# Nanobody replacements against an RNA-binding protein

Target, an RNA-binding protein: MNLTVRNIAESCSEQEVREFLTRELGHYAKNVEVVDAGTPGAYATVELDADVPYVGDVIARQIQGKQLGGQPLEASADLFTDEPPPDAS

Starting nanobody, numbered sequentially along the chain: QVQLQESGGGSVQAGGSLTLSCAASGYSISDYDMGWFRQAPGKENEGVAAIYSPSNFPTYADSVKGRFTISRDNAKDTVYLRMNSLKPEDTAIYYCASRQYIDGGGGYKFYWGQGTQVTVSS

Predicted structure:
């Protein structure tokens, strides 16, 4: 499952974001991808080493609201990858 | 009781535009992530667009990026999907979804609408 991290300050480099997320998430972070660092649309995707239900939300709370570059991060489980498909009946 | 009701579906020719609406009742959407999913006949459900709380950060599937726009009006508890430059491949039932986190125990619940049909003819 994936975590999406948003509201990343434009002053933050890709390396600063990756280092912060790796430090905060520890062994849960299998992979961190940072997109458009240094722009208003910067975000990161974290591949989590976990498959327990709701674990993405618990892990996201460890990031939510933490300051990086003077700006509070937003984090949540990726909506597209964290939900079951609708019932086809 | 939480309900999601989609509207705005219909038939349109390729290159046309439609705007889908998703009205929520029974709760305020401002603190929750909202999204649109679609399912074409014989295909698996796929994510189309999501809008994340609180900054209203939008995300899109690659197949619709640049053509579709998700937005929300928290005062009306409504999420919109503006679809431009529609293609026959966009033909599907479109579902609105809400991810609500459960207080006091962690976890979340997904709420789904009943779907609205979008048909795009050549």
């Amino acid at each position: 499952m994936n975590l999406t991290v948003r509201n990343i300050a434009e002053s933050c480099s890709e390396q600063e974001v990756r280092e912060f997320l790796t430090r905060e998430l520890g062994h849960y972070a299998k992979n961190v991808e940072v997109v458009d660092a240094g722009t208003p649309g910067a975000y990161a995707t974290v591949e989590l080493d976990a498959d327990v239900p709701y674990v993405g939300d618990v892990i996201a709370r460890q990031i939510q609201g933490k300051q990086l570059g003077g700006q509070p991060l937003e984090a949540s489980a990726d909506l597209f990858t964290d939900e079951p498909p609708p019932d086809a009946s | 009781q939480v309900q999601l009701q989609e509207s705005g579906g219909g038939s349109v020719q390729a290159g046309g535009s439609l705007t889908l609406s998703c009205a929520a009742s029974g709760y305020s959407i401002s603190d929750y992530d909202m999204g649109w999913f679609r399912q074409a006949p014989g295909k698996e459900n796929e994510g189309v667009a999501a809008i994340y709380s609180p900054s209203n950060f939008p995300t899109y599937a690659d197949s619709v990026k640049g053509r579709f726009t998700i937005s929300r009006d928290n005062a009306k508890d409504t999420v919109y999907l503006r679809m431009n430059s529609l293609k026959p491949e966009d033909t599907a039932i479109y579902y609105c979804a809400s991810r609500q986190y459960i207080d006091g125990g962690g976890g979340y619940k997904f709420y789904w609408g009943q779907g609205t049909q979008v048909t795009v003819s050549s």

All structures and changes in binding described here were computed rather than measured.

## Trial 1: A50F and S55T

The calculations indicated that A50F with S55T disfavored complex formation, so the starting design remained the incumbent. In the binder's CDR2, Ala50 had rested against target Leu79 and Phe80, and Ser55 had hydrogen-bonded to target Glu74. The variant had no reliable modelled pose. A phenyl ring may have crowded the hydrophobic pair, but threonine's extra methyl could also have contributed.

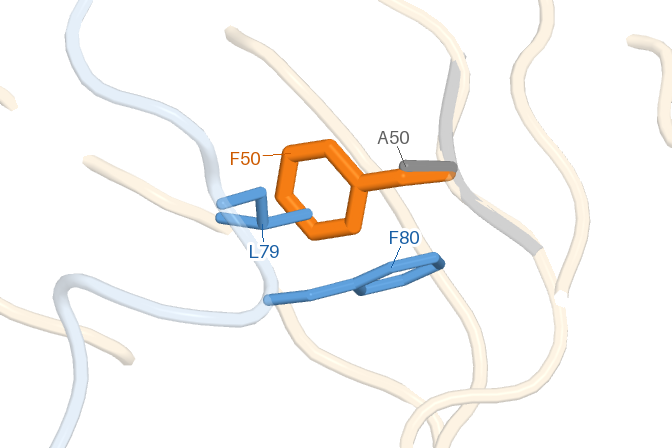
A50F overlaid on the earlier pose near target Leu79 and Phe80, with the old side chain gray, the new one orange and target residues blue. These views use one predicted model apiece and draw its polar contacts as dashes; only those that persist from model to model count as bonds in the text.

## Trial 2: Y101M and F110Y

For the CDR3 pair Y101M and F110Y, predicted binding improved, and this variant became the incumbent. Tyr101 had packed against target Asp57, whereas Met101 only grazed Asp57 and Arg61. Phe110 had lain against target Leu79 and Glu83, whereas Tyr110 just brushed those and Asp82. Binder Tyr52 and Tyr108 also lost hydrogen bonds, so the contacts did not explain the gain.

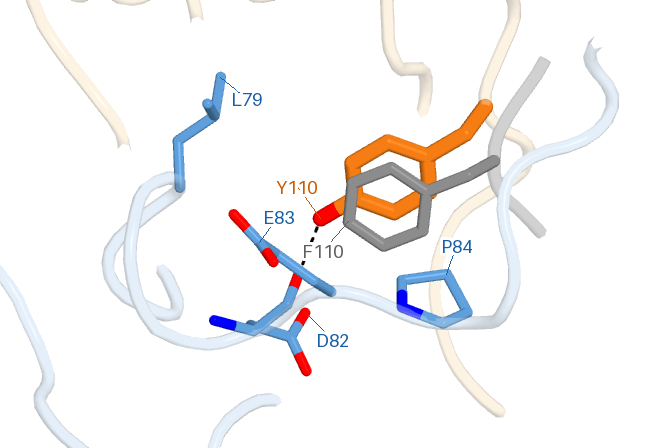
F110Y near target Leu79, Asp82, Glu83 and Pro84.

## Trial 3: A50L

A50L gave a large loss in predicted affinity and was dropped. Alanine's methyl had fitted against target Leu79 and Phe80, but with leucine the complex could not be placed confidently. A greasy partner would normally suit those residues, so the likely problem was lack of room.

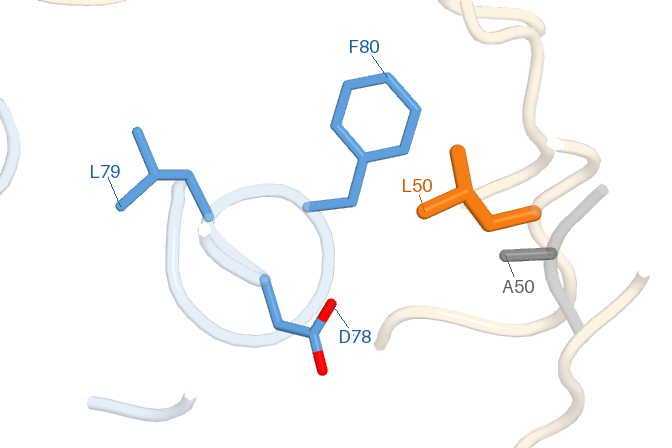
A50L near target Asp78, Leu79 and Phe80.

## Trial 4: G35T and S53D

The variant with G35T and S53D was predicted to bind much less tightly than the incumbent. Gly35 in CDR1 had sat at the edge of target Leu79, and Ser53 in CDR2 had lightly touched target Arg6 and Glu74. No dependable pose emerged. Threonine added bulk where there had been no side chain, and aspartate might have been repelled by Glu74, so either could have been responsible.

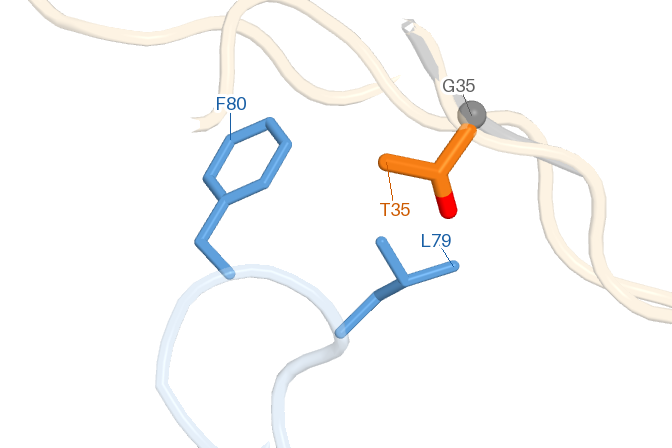
G35T overlaid on the earlier pose near target Leu79 and Phe80.

## Trial 5: G35V

Introduced alone into the incumbent, G35V produced a large loss in computed binding. Glycine's faint contact with target Leu79 gave way to a complex with no trustworthy pose. Valine and threonine are similar in shape but differ in polarity, which suggested that this CDR1 position could not accommodate a branched side chain.

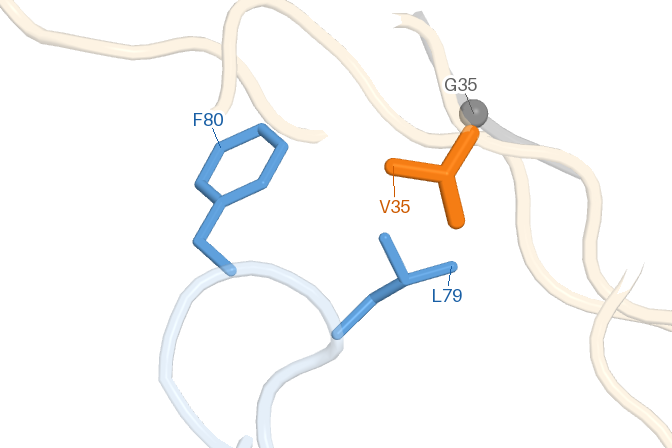
G35V overlaid on the earlier pose near target Leu79 and Phe80.

## Trial 6: S55P

When S55P was introduced, the modelled complex was much weaker. Ser55 had hydrogen-bonded to target Glu74, and the proline variant found no convincing pose. Proline cannot donate a hydrogen bond and restricts the backbone, so it may have both removed that link and distorted CDR2.

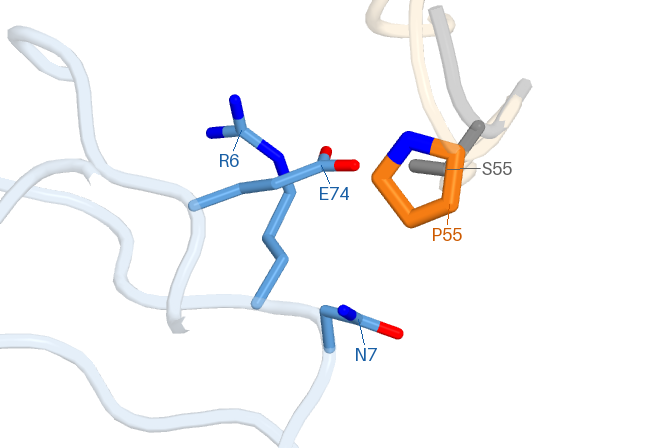
S55P overlaid on the earlier pose near target Arg6, Asn7 and Glu74.

## Trial 7: Y108F

Y108F was calculated to disfavor complex formation and was not kept. Tyr108 in CDR3 had packed against target Ala77, and phenylalanine retained that contact while adding one with Asp57. The contacts gave no clear reason for the loss, though a ring without its hydroxyl may have been a poorer neighbor for the carboxylate.

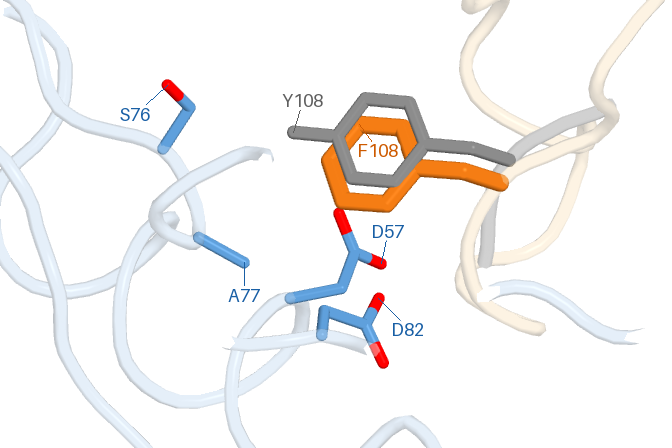
Y108F near target Asp57, Ser76, Ala77 and Asp82.

## Trial 8: A50D and F57R

With A50D and F57R, predicted binding weakened sharply. Ala50 had contacted target Leu79 and Phe80, while Phe57 in CDR2 had lain across target Arg6, Gly41 and Tyr43. The variant's pose was uncertain. Both replacements looked electrostatically costly, since one put a carboxylate beside hydrophobic residues and the other brought a positive charge toward Arg6.

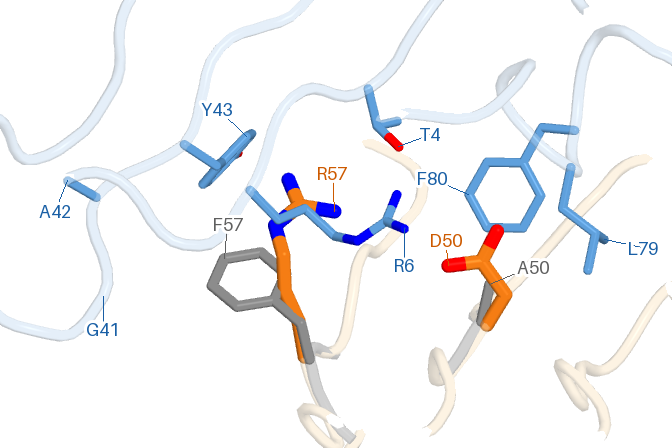
F57R and A50D overlaid on the earlier pose near target Thr4, Arg6, Tyr43, Leu79 and Phe80.

## Trial 9: Y52A and G105S

Y52A with G105S brought a steep drop in predicted affinity. Tyr52 in CDR2 had packed against target Arg6 and Leu79 and hydrogen-bonded to the Leu79 backbone, while Gly105 in CDR3 had only skimmed target Asp57 and Arg61. The variant could not be positioned reliably. Losing the ring and its polar group seemed the likelier cause, although it was not tested separately.

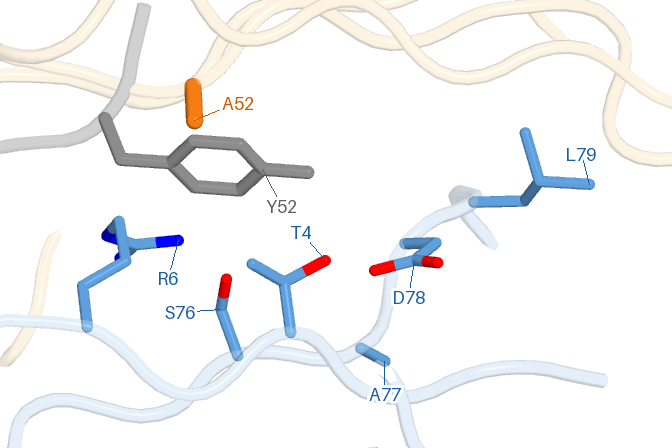
Y52A near target Thr4, Arg6, Ser76, Ala77, Asp78 and Leu79.

## Trial 10: F57H and G107N

The variant carrying F57H and G107N was expected to bind less tightly than the incumbent. His57 kept phenylalanine's contacts with target Arg6, Gly41 and Tyr43 and added Ala42. In CDR3, the Gly107 backbone had hydrogen-bonded to target Asp57, but Asn107 made no lasting contact. That missing bond could explain the loss, as could the smaller, more polar ring at 57.

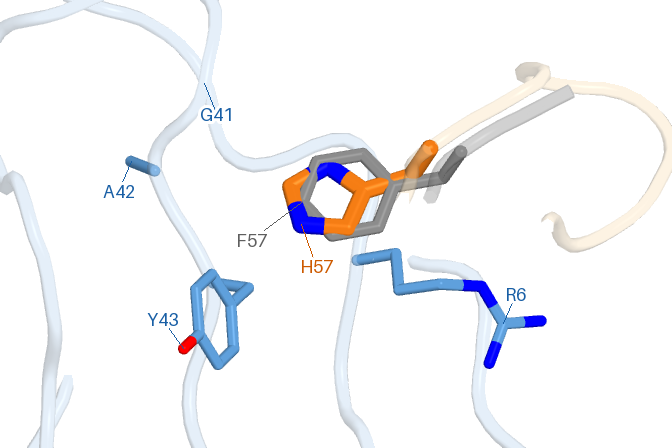
F57H near target Arg6, Gly41, Ala42 and Tyr43.

## Trial 11: Y52H

Y52H produced a gain in computed binding and became part of the incumbent. Tyrosine had leaned on target Arg6 and Leu79 and bonded to the Leu79 backbone. Histidine instead packed against Thr4, Arg6 and Asp78, and hydrogen-bonded to Ser76 and the Asp78 backbone.

The pose shifted too. The backbone of binder Ser53 bonded to target Arg6, and binder Thr59 reached Thr4 and the Asp78 backbone, while binder Phe37 and Arg99 left Leu79. A shorter ring that can both donate and accept hydrogen bonds apparently seated CDR2 better against these polar residues.

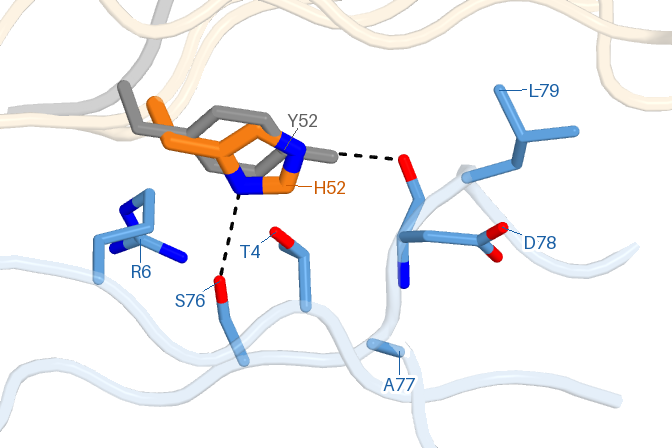
Y52H near target Thr4, Arg6, Ser76, Ala77, Asp78 and Leu79.

## Trial 12: S55R and R99A

When S55R and R99A were introduced, the predicted complex was far weaker. Ser55 had bonded to target Glu74, and Arg99 in CDR3 had bonded to the target's Ala77 backbone and packed against Phe80. No credible pose remained. Alanine could replace neither arginine's reach nor its hydrogen bonding, but this pair alone could not show which replacement was costly.

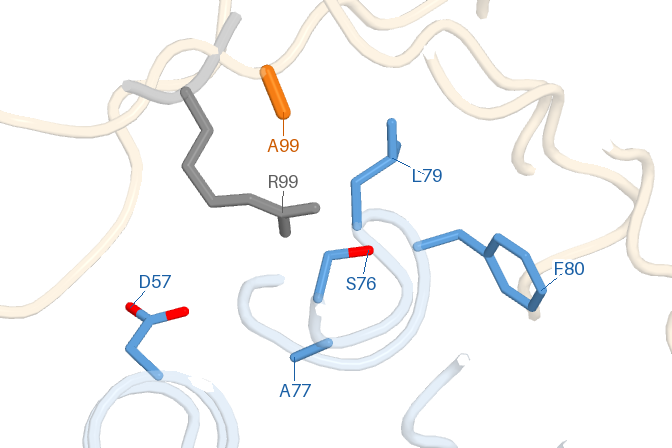
R99A near target Asp57, Ser76, Ala77, Leu79 and Phe80.

## Trial 13: G107R

The calculations indicated that G107R disfavored complex formation. In the incumbent's shifted pose, the Gly107 backbone hydrogen-bonded to target Arg61, whereas Arg107 held no consistent contact. Charge repulsion was possible, but neutral asparagine had also lost contact here, hinting that the loop depended on glycine's small size or flexibility.

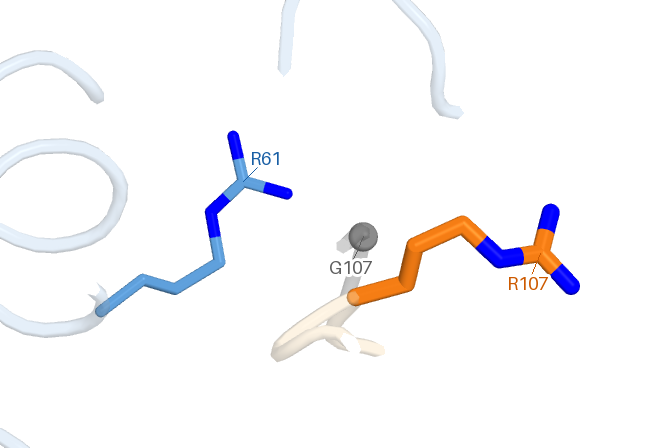
G107R near target Arg61.

## Trial 14: S55R and Q100K

With S55R and Q100K, predicted binding improved greatly, making this the incumbent. Serine had offered a hydrogen bond to target Glu74, whereas Arg55 packed against Glu74, formed a salt bridge with it and hydrogen-bonded to target Asn7. Neither Gln100 nor Lys100 in CDR3 touched the target persistently. Binder Met101 and Trp112 gained packing against target Ala60 and Glu83, respectively.

Arginine's contacts offered the most direct explanation, though Lys100 might have helped through loop shape or attraction to this acidic target. The result also pointed toward R99A as the liability in trial 12.

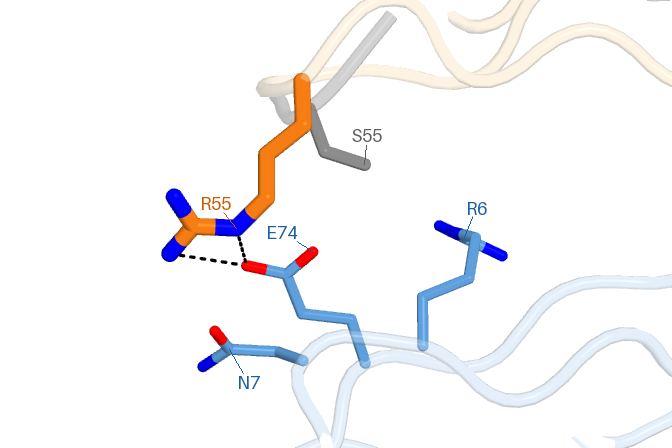
S55R near target Arg6, Asn7 and Glu74.

## Trial 15: R55Y and S98R

R55Y with S98R caused a large fall in predicted affinity. Arg55 had engaged target Asn7 and Glu74, and Ser98 in CDR3 had just reached target Phe80. The model gave no secure placement for the variant. Tyrosine could not supply the salt bridge, and a long, charged residue at 98 may have disturbed the packing around Phe80.

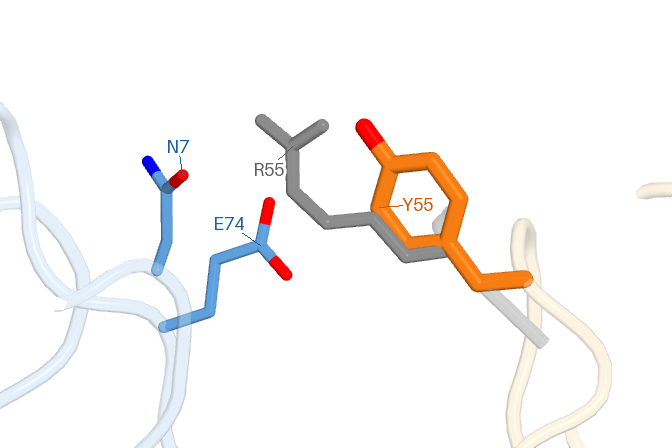
R55Y near target Asn7 and Glu74.

## Trial 16: G106T and G107P

The CDR3 variant with G106T and G107P was predicted to bind less tightly than the incumbent. Thr106 grazed target Arg61 as glycine had, but Pro107 lost the backbone hydrogen bond to it. Binder Ile102 also lost its bond to Arg61, and Met101 came away from target Ala60 and Gln64. New bonds from binder Asp33 to Ser76 and from Gly105 to Arg61 apparently did not compensate for a stiffer, rearranged loop.

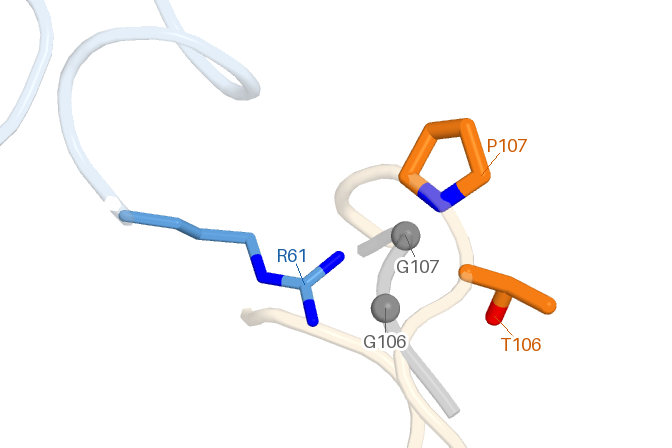
G107P and G106T near target Arg61.

## Trial 17: R55K and S98A

Introduced together, R55K and S98A produced a large loss in computed binding. Lys55 kept the hydrogen bond to target Asn7 but lost the packing and salt bridge with Glu74. Ala98 brushed target Phe80 much as serine had, and contact with target Thr4 passed from binder His52 to Phe57. Arginine's broad guanidinium probably spanned Asn7 and Glu74 in a way lysine could not, although a cost from S98A remained possible.

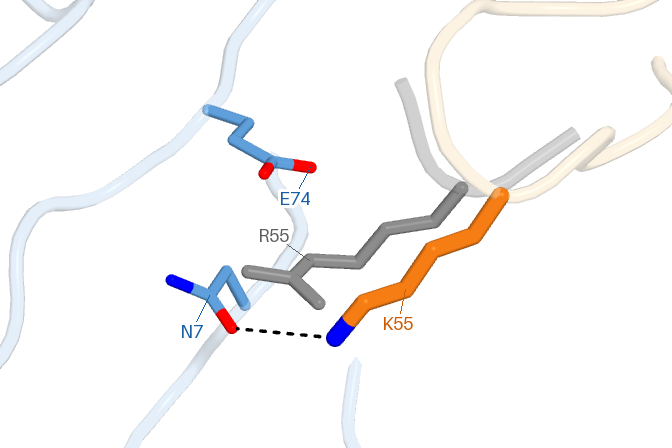
R55K near target Asn7 and Glu74.

## Trial 18: H52Y and G107T

When H52Y and G107T were introduced, the modelled complex was much weaker. Tyr52 returned to target Leu79 and bonded to Asp78, but lacked histidine's bond to Ser76. Thr107 lost the backbone bond to target Arg61 and only skimmed Asp57. The pose moved, breaking binder Ser53's bond to Arg6 and Thr59's to the Asp78 backbone. This agreed with trials 11 and 13, and both replacements may have contributed.

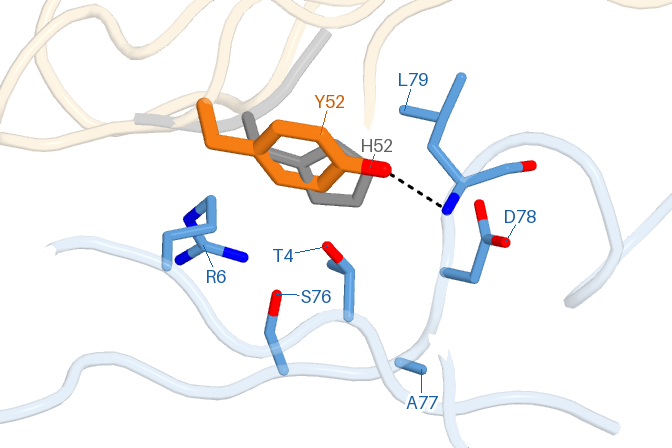
H52Y near target Thr4, Arg6, Ser76, Ala77, Asp78 and Leu79.

## The resulting design

The best design came from trial 14 and carried Y52H, S55R, Q100K, Y101M and F110Y. It was predicted to bind far better than the starting nanobody, with a confidently modelled interface.

Final sequence: QVQLQESGGGSVQAGGSLTLSCAASGYSISDYDMGWFRQAPGKENEGVAAIHSPRNFPTYADSVKGRFTISRDNAKDTVYLRMNSLKPEDTAIYYCASRKMIDGGGGYKYYWGQGTQVTVSS

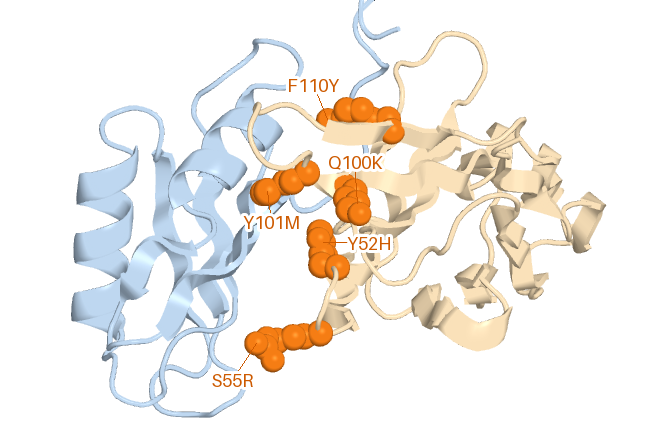
The whole final complex, with the target pale blue, the binder pale orange and side chains that differ from the start as orange spheres.

## What this target wants from a binder

Against the target's strands and adjoining loops, the predictions favored a compact polar ring at binder position 52, with histidine bonding to Ser76 and the Asp78 backbone, supported by binder Ser53 and Thr59. They favored arginine at 55 to span target Asn7 and Glu74, and retaining Phe57 against target Arg6 and Tyr43.

Target Phe80 was surrounded by binder Phe37, Ala50, Ala97 and Arg99, the last also forming a salt bridge with target Asp57. Along the target's helix, Met101 packed against Ala60, Arg61 and Gln64, the Ile102 and Gly107 backbones bonded to Arg61, and the Tyr108 and Tyr110 residues bonded to Asp57. Framework Trp112 covered target Asp82 through Pro84.

The predictions argued against enlarging binder Gly35 or Ala50, replacing Gly107, putting proline at 55 or removing the Tyr108 hydroxyl. Paired replacements suggested, less firmly, avoiding alanine at 52 or 99 and lysine or tyrosine at 55. Overall, they favored well-placed polar groups, a flexible CDR3 and little added bulk near target Leu79 and Phe80.